# Reworking a nanobody against a bacterial receiver domain

The target is a response regulator receiver domain from an alphaproteobacterium, one of a family of signalling domains typically switched by phosphorylation of an aspartate. The binder is a nanobody, a single antibody domain that reaches its target mainly through three loops, CDR1, CDR2 and CDR3. Residues are numbered sequentially along each chain shown. Every structure and every binding outcome here is computed; none has been measured.

Target sequence: MKQQLVSIVEDDRFFRESMERLLRSLGYKVHAFPSASQFLSSPHLGETACLIADVNMPGMTGLALYKQLVDTGRRIPTILVTAFPNDIDRARALADGVVLYLAKPVDHSTLTQCLSEILAP

Starting nanobody: DVQLQESGGGSVQAGGSLTLSCTASGLTSRLNPMGWYRQAPGKERELIATIFNERDAQYKDSVQGRFIITRDNTGDNTKSTVTLQMNRLKPEDTAVYYCNTRDIRSLTETWGQGTRVTVSS

Here is the predicted structure of the unmutated complex.
């Protein structure tokens, strides 16, 4: 069974590395990026089966990243995470097709269930 | 095909309670997110509550503590029932309430036909 790629976009090194470790322990292939632009320029962009992105990042936000992917025809199931959840951003994210909009600290059980459903064989 | 059937709307005096129900069939995943939106006259449709599994609920700030969303995945993996218990209702809660789900993989949305709630002072 091939491992499916989960890409993580998160500028905070501690959260990025912690998430990467969790996802690898669950058996996923993981690429982690400190910025949206590094993710977008990756040669492995097209292999991403699920994207986990922080909303609040310098330069391009996670919402802006998701919008750009949609605008270029890439339908990647996406989970957005944020330290500062709000009703307006949640409603926009979900309307635009984001799968989940989660507050930090991320509940591991919720994330694990969501990934298993997105990536089920 | 996914089908949503809503019920439970009606008229109630301020301070009262109502329970809305949404029965889903044809779901592609037992964990496809489900939610309730509402649209008051002359206003945009707004997200009020979402539930991912049987436990992970998120609420719009203005209904937190008054509304309770629950999910029961009765039957097989293609069926789910979501309820919205609405307590301490206010005239501002008057709206048409819509059930919604999104396919977690294709990202396709399905909407119910809506159920009217009227709260009189």

In the starting model, the nanobody covers a surface built from target helix residues such as L94, Q113, C114, E117 and I118, the strand residues L100 to L102, and nearby loops. CDR2 lies across the middle. Its F52 rests against L100, T110, Q113 and C114, N53 hydrogen-bonds to Q113, and Q58 hydrogen-bonds to the backbone of Y101. D56, also in CDR2, hydrogen-bonds to T110 but has the target's D107 close by, a neighbour of like charge.

CDR1 contributes S29, which hydrogen-bonds to E117, and L31, which touches Q113 and E117. From CDR3, R102 hydrogen-bonds to the backbone of L94 and lies over G97, while I104 meets V99, E117 and I118. At the framework edge, the binder's D61 uses its backbone to hydrogen-bond to D87. This starting design is the first reference; each variant below is compared with the reference of its moment.

## F52L

If F52L is engineered into this binder, the target is predicted to find it a looser partner. The reference stays as it was. F52 sits in CDR2, where its ring contacts L100, T110, Q113 and C114. L52 is modelled against V99 alone. Contacts elsewhere go too: N53 loses its hydrogen bond to Q113, D56 loses its hydrogen bond to T110, and I104 no longer reaches I118. Leucine is still greasy but is smaller and has no aromatic ring, so it probably fills this part of the surface less well.

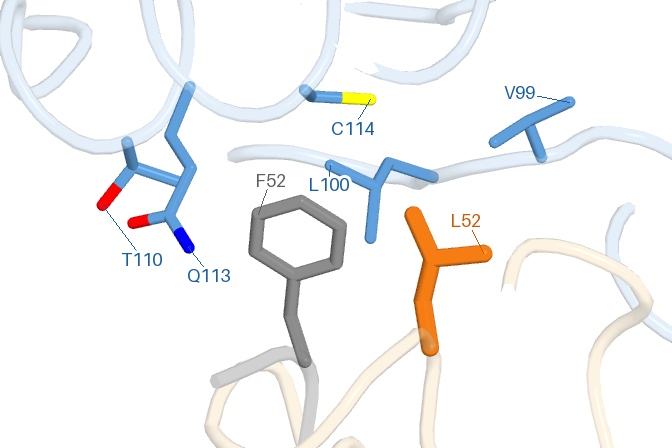
Close-up of F52L, with the old side chain in gray, the new one in orange and target residues V99, L100, T110, Q113 and C114 in blue. In every panel, a dashed line is a polar contact in that particular model; the text follows the consensus of the predictions, so the two can differ.

## S106T

Scoring of S106T against the target places it about level with the reference in predicted binding, and the mutation is not carried forward. S106 is a CDR3 residue that only grazes the target's R75, and T106 has no steady contact at all. Around it, R55 gains a hydrogen bond to S109 and R102 gains one to the backbone of V98, while L31 loses Q113 and R102 loses G97. Serine and threonine are both small and polar, differing by one methyl group, so a small effect at the rim is unsurprising.

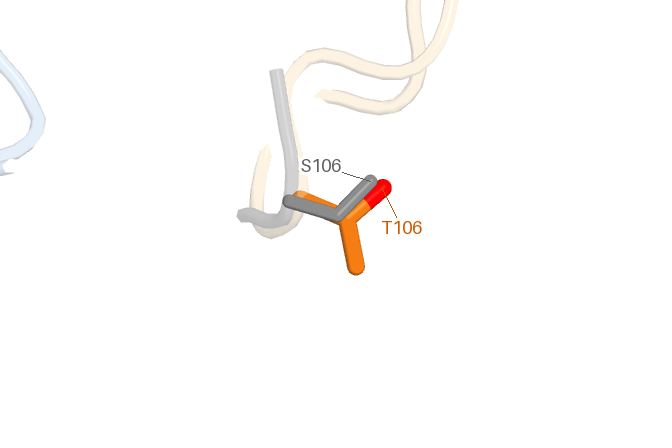
Close-up of S106T, with no target residue close enough to be drawn.

## D56F+S106T

The binder is changed by D56F and S106T together, and what follows for predicted binding is enhancement. Both mutations are carried into the new reference. D56 in CDR2 had a hydrogen bond to T110 but sat near the like-charged D107. F56 gives up that polar contact and spreads over L100, T110, Q113, C114 and E117. T106 still only brushes R75.

Since S106T alone came out about level, most of the gain plausibly belongs to D56F, though the pair could also act jointly. The likely reason is that an aromatic ring suits this partly greasy surface better than an acid with another acid nearby.

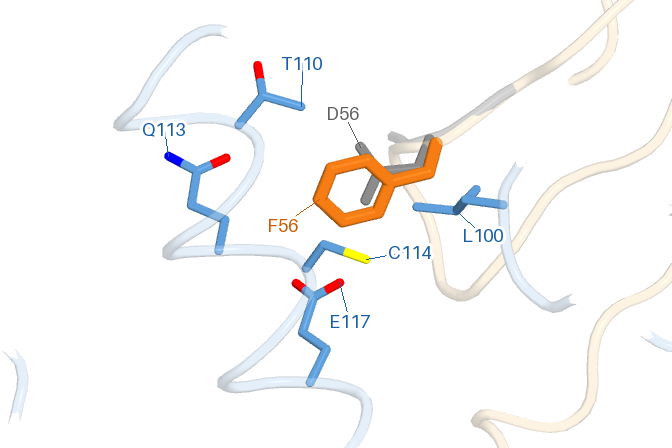
Close-up of D56F, with target residues L100, T110, Q113, C114 and E117.

## S29T

The S29T variant of the binder gains affinity, according to the prediction, and T29 joins the reference. Position 29 is in CDR1. The serine hydrogen-bonded to E117 in the starting model, but in the reference used here it has no steady contact with the target, and neither does the threonine. The contacts therefore don't explain the gain. An indirect effect on the CDR1 loop is possible, but nothing in the model demonstrates it.

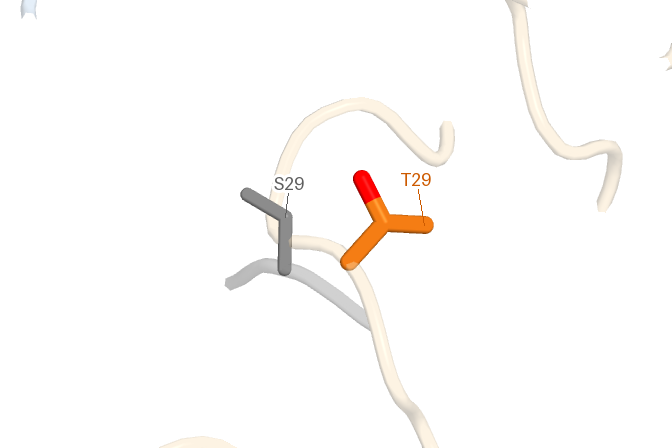
Close-up of S29T, with no target residue close enough to be drawn.

## T28I

Predicted binding strength for the T28I variant seems lower than for the reference, which keeps its threonine. T28 neighbours position 29 in CDR1 and, like it, makes no steady contact with the target. I28 makes none either. The one change seen is in CDR3, where R105 now rests against P77, and an added contact can't account for a loss. Isoleucine swaps a polar side chain for a greasy one, but why that should hurt here remains open.

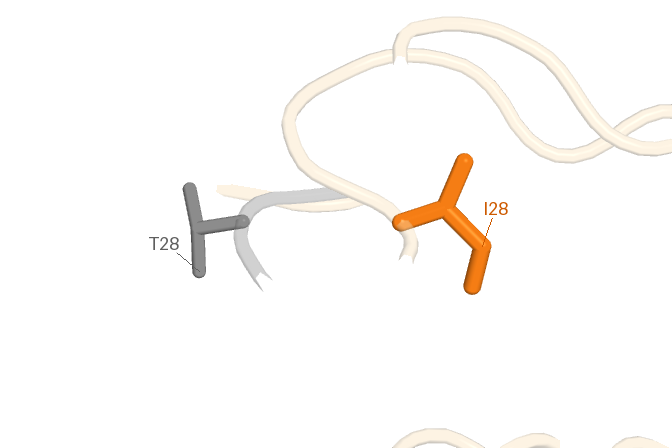
Close-up of T28I, with no target residue close enough to be drawn.

## L107R

The L107R variant is a drop: it is predicted to bind the target far worse, and the reference is unchanged. L107 is a CDR3 residue lying against V70 and R75 of the target. R107 loses V70 and stays beside R75, which carries the same positive charge. Repulsion between the two arginines, together with the lost greasy contact, is a reasonable explanation for the large penalty.

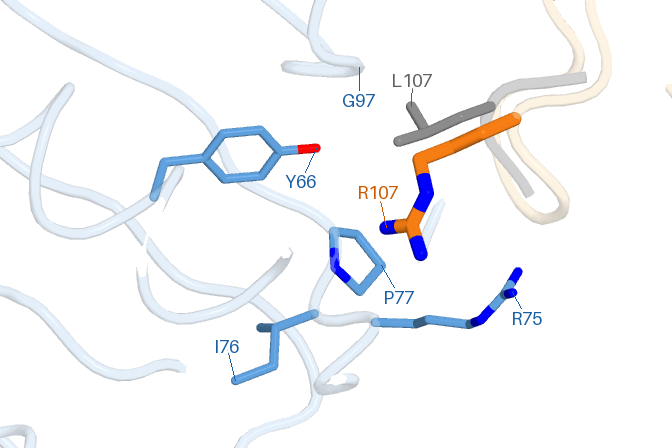
Close-up of L107R, with target residues Y66, R75, I76, P77 and G97.

## R102S

If R102S is engineered into this binder, the target is predicted to find it a much looser partner, so R102 stays. In the reference this CDR3 arginine hydrogen-bonds to the backbone of A95 and lies over G97. S102 keeps neither contact. L31 in CDR1 picks up I118, which evidently doesn't compensate in the model. Serine is polar too, but far shorter, and it probably can't span the distance that arginine covers.

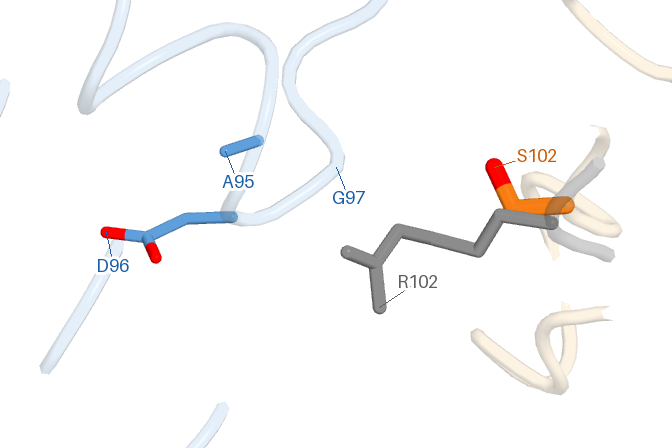
Close-up of R102S, with target residues A95, D96 and G97.

## F52Y+R105W

Scoring of F52Y and R105W together places the variant far below the reference in predicted binding, and neither mutation is kept. F52, in CDR2, contacts V99, C114 and I118 in the reference, while R105, in CDR3, only skims R75. The model can't place the double variant reliably, so its new contacts aren't worth interpreting. Tyrosine adds a polar hydroxyl to the ring at 52, and tryptophan replaces a charged chain with a bulky aromatic at 105. Either change, or both, could be responsible.

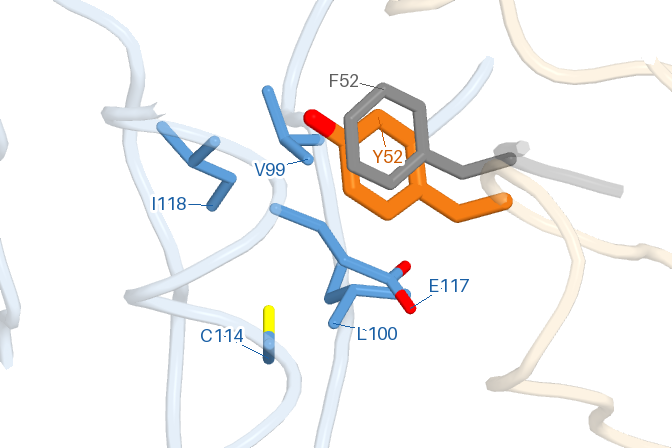
Close-up of F52Y, with target residues V99, L100, C114, E117 and I118.

## R55F

The binder is changed by R55F, and what follows for predicted binding is no clear net effect. The reference keeps its arginine. R55, in CDR2, hydrogen-bonds to Q113; F55 loses that bond and rests against E117 instead. L31 also gains I118, and I104 gains G97. A plausible reading is that the new contacts roughly repay the lost hydrogen bond, which would make this position tolerant of quite different side chains.

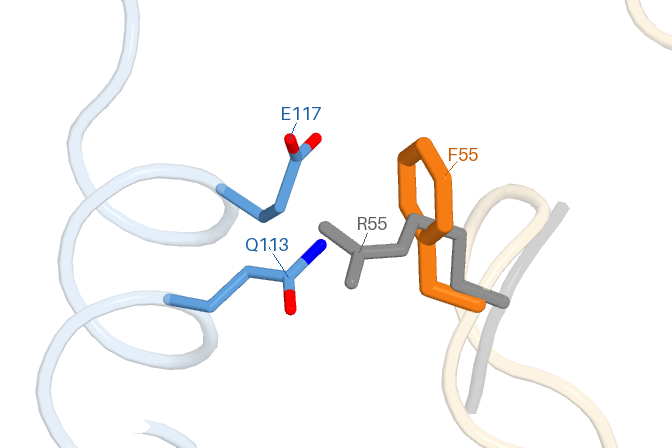
Close-up of R55F, with target residues Q113 and E117.

## F52W

The F52W variant of the binder loses a great deal of affinity in the prediction, and F52 stays. W52 retains V99, C114 and I118 and even adds E117, so the list of contacts alone would not foretell so large a loss. Tryptophan is bulkier than phenylalanine, and the extra size may fit poorly in this part of CDR2. With the smaller leucine also predicted to be worse, phenylalanine looks close to the right size.

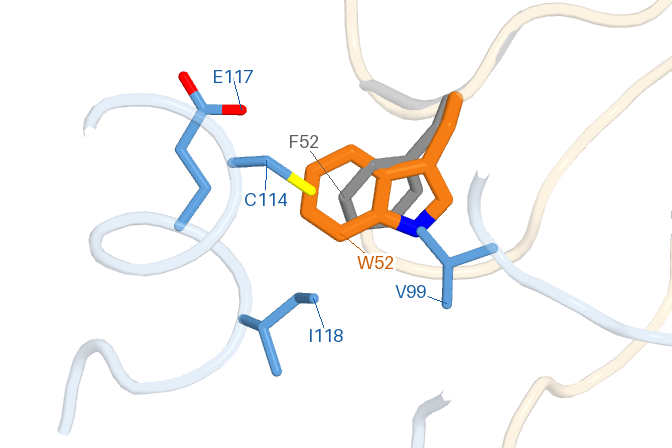
Close-up of F52W, with target residues V99, C114, E117 and I118.

## R102F+I104M

Predicted binding strength for the R102F+I104M variant seems lower than for the reference, and both original residues remain. In CDR3, F102 still covers G97 and adds D96, but the hydrogen bond to the backbone of A95 is gone. M104 keeps V99 and adds P77. Further contacts appear at L31, F56 and R105, yet the prediction still falls. Losing the arginine's hydrogen bond is a likely contributor, although the two mutations can't be separated.

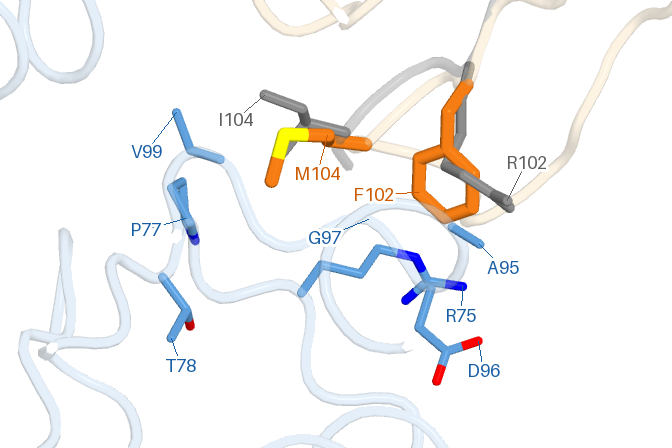
Close-up of R102F and I104M, with target residues R75, P77, T78, A95, D96, G97 and V99.

## F56I+L107G

The F56I+L107G variant is another drop, predicted to bind the target worse, and the reference holds. I56 in CDR2 keeps L100, T110 and C114 but loses Q113. In CDR3, G107 has no side chain with which to cover V70, and only skims R75. Both mutations remove greasy bulk from the interface, which probably underlies the loss, but how much each contributes is unknown.

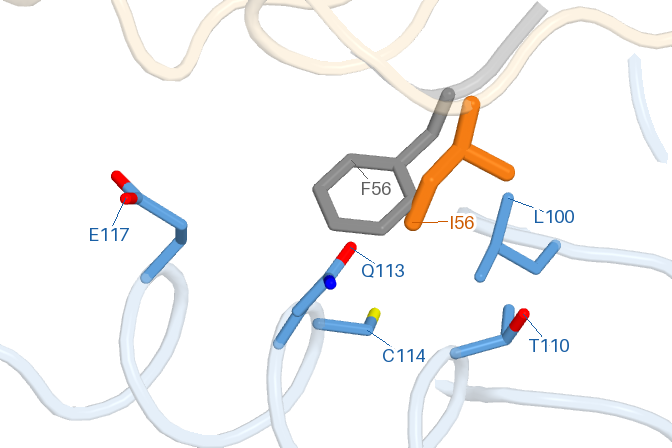
Close-up of F56I, with target residues L100, T110, Q113, C114 and E117.

## R30D

If R30D is engineered into this binder, the target is predicted to find it a far looser partner, and R30 is retained. This CDR1 arginine lies at the edge of the interface, just reaching E117. The variant has no reliably modelled pose, so the contacts of D30 can't be read. Putting a negative charge near the negatively charged E117 is nonetheless a sensible suspect.

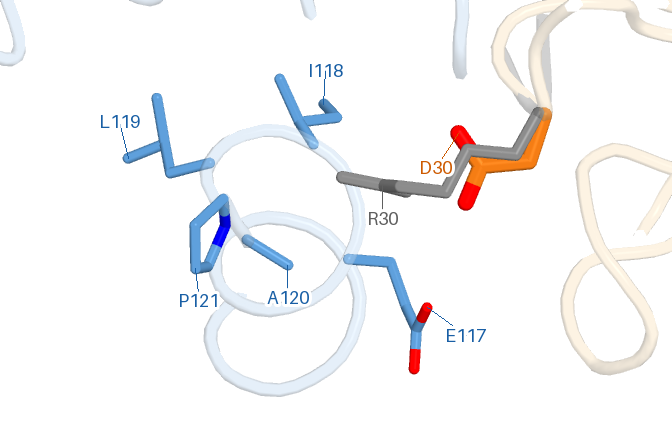
Close-up of R30D, with target residues E117, I118, L119, A120 and P121.

## P33T

Scoring of P33T against the target places it above the reference in predicted binding, and T33 is carried forward. Position 33 is in CDR1, and neither the proline nor the threonine has a steady contact with the target. The interface therefore offers no direct explanation. Proline restricts the backbone more than threonine does, so a change in the loop itself is conceivable, but that is only a guess.

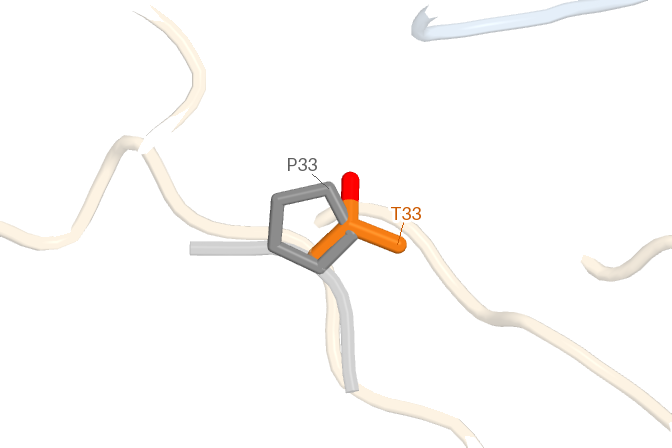
Close-up of P33T, with no target residue close enough to be drawn.

## R30W

The binder is changed by R30W, with no clear net effect on predicted binding, so the reference keeps R30. Both the arginine and the tryptophan only graze A120. Elsewhere, R102 loses its hydrogen bond to the backbone of L94. Position 30 thus seems not to need a positive charge, which fits the idea that R30D suffers from the acid it introduces rather than from the arginine it removes.

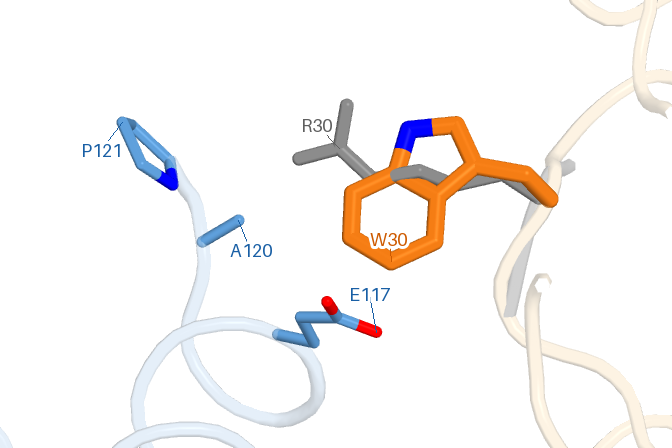
Close-up of R30W, with target residues E117, A120 and P121.

## The final design

The best design combines S29T, P33T, D56F and S106T, and is predicted to bind far better than the starting nanobody. Its modelled pose is confident. F56 covers L100, T110, Q113, C114 and E117, beside F52 on V99, C114, E117 and I118. R102 hydrogen-bonds to the backbone of L94 and A95, and L107 rests on V70, R75 and G97. At the framework edge, K60 and D61 form salt bridges with the target's D87 and R90, respectively.

Final nanobody: DVQLQESGGGSVQAGGSLTLSCTASGLTTRLNTMGWYRQAPGKERELIATIFNERFAQYKDSVQGRFIITRDNTGDNTKSTVTLQMNRLKPEDTAVYYCNTRDIRTLTETWGQGTRVTVSS

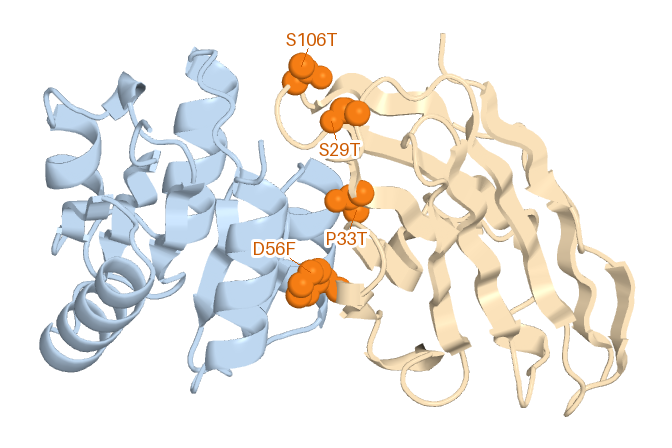
The whole final complex, with the target in pale blue, the binder in pale orange, and the side chains that differ from the start as orange spheres.

## What this target wants from a binder

The predictions favor a greasy, aromatic centre in CDR2. Position 52 wants phenylalanine: leucine and tryptophan are both predicted to be worse, and tyrosine failed in company with R105W. Position 56 also favors phenylalanine over the original aspartate, with the caveat that D56F arrived alongside S106T, and that isoleucine there was tried only with L107G.

In CDR3, position 102 calls for a long side chain that can hydrogen-bond to the target's backbone around L94 and A95. Arginine does this; serine does not, and phenylalanine, tried with I104M, also falls short. Position 107 favors leucine against V70 and R75. A positive charge beside R75 is best avoided, and glycine looks unpromising, though it was tested only with F56I.

The rim is more forgiving. Position 55 accepts arginine or phenylalanine, position 30 accepts arginine or tryptophan, and position 106 accepts serine or threonine. An acid at 30, near E117, is the change to avoid. In CDR1, the predictions favor threonine at 28, 29 and 33, although none of these touches the target steadily. Residues outside the contact surface can therefore matter in the model, and their effects are harder to reason out in advance.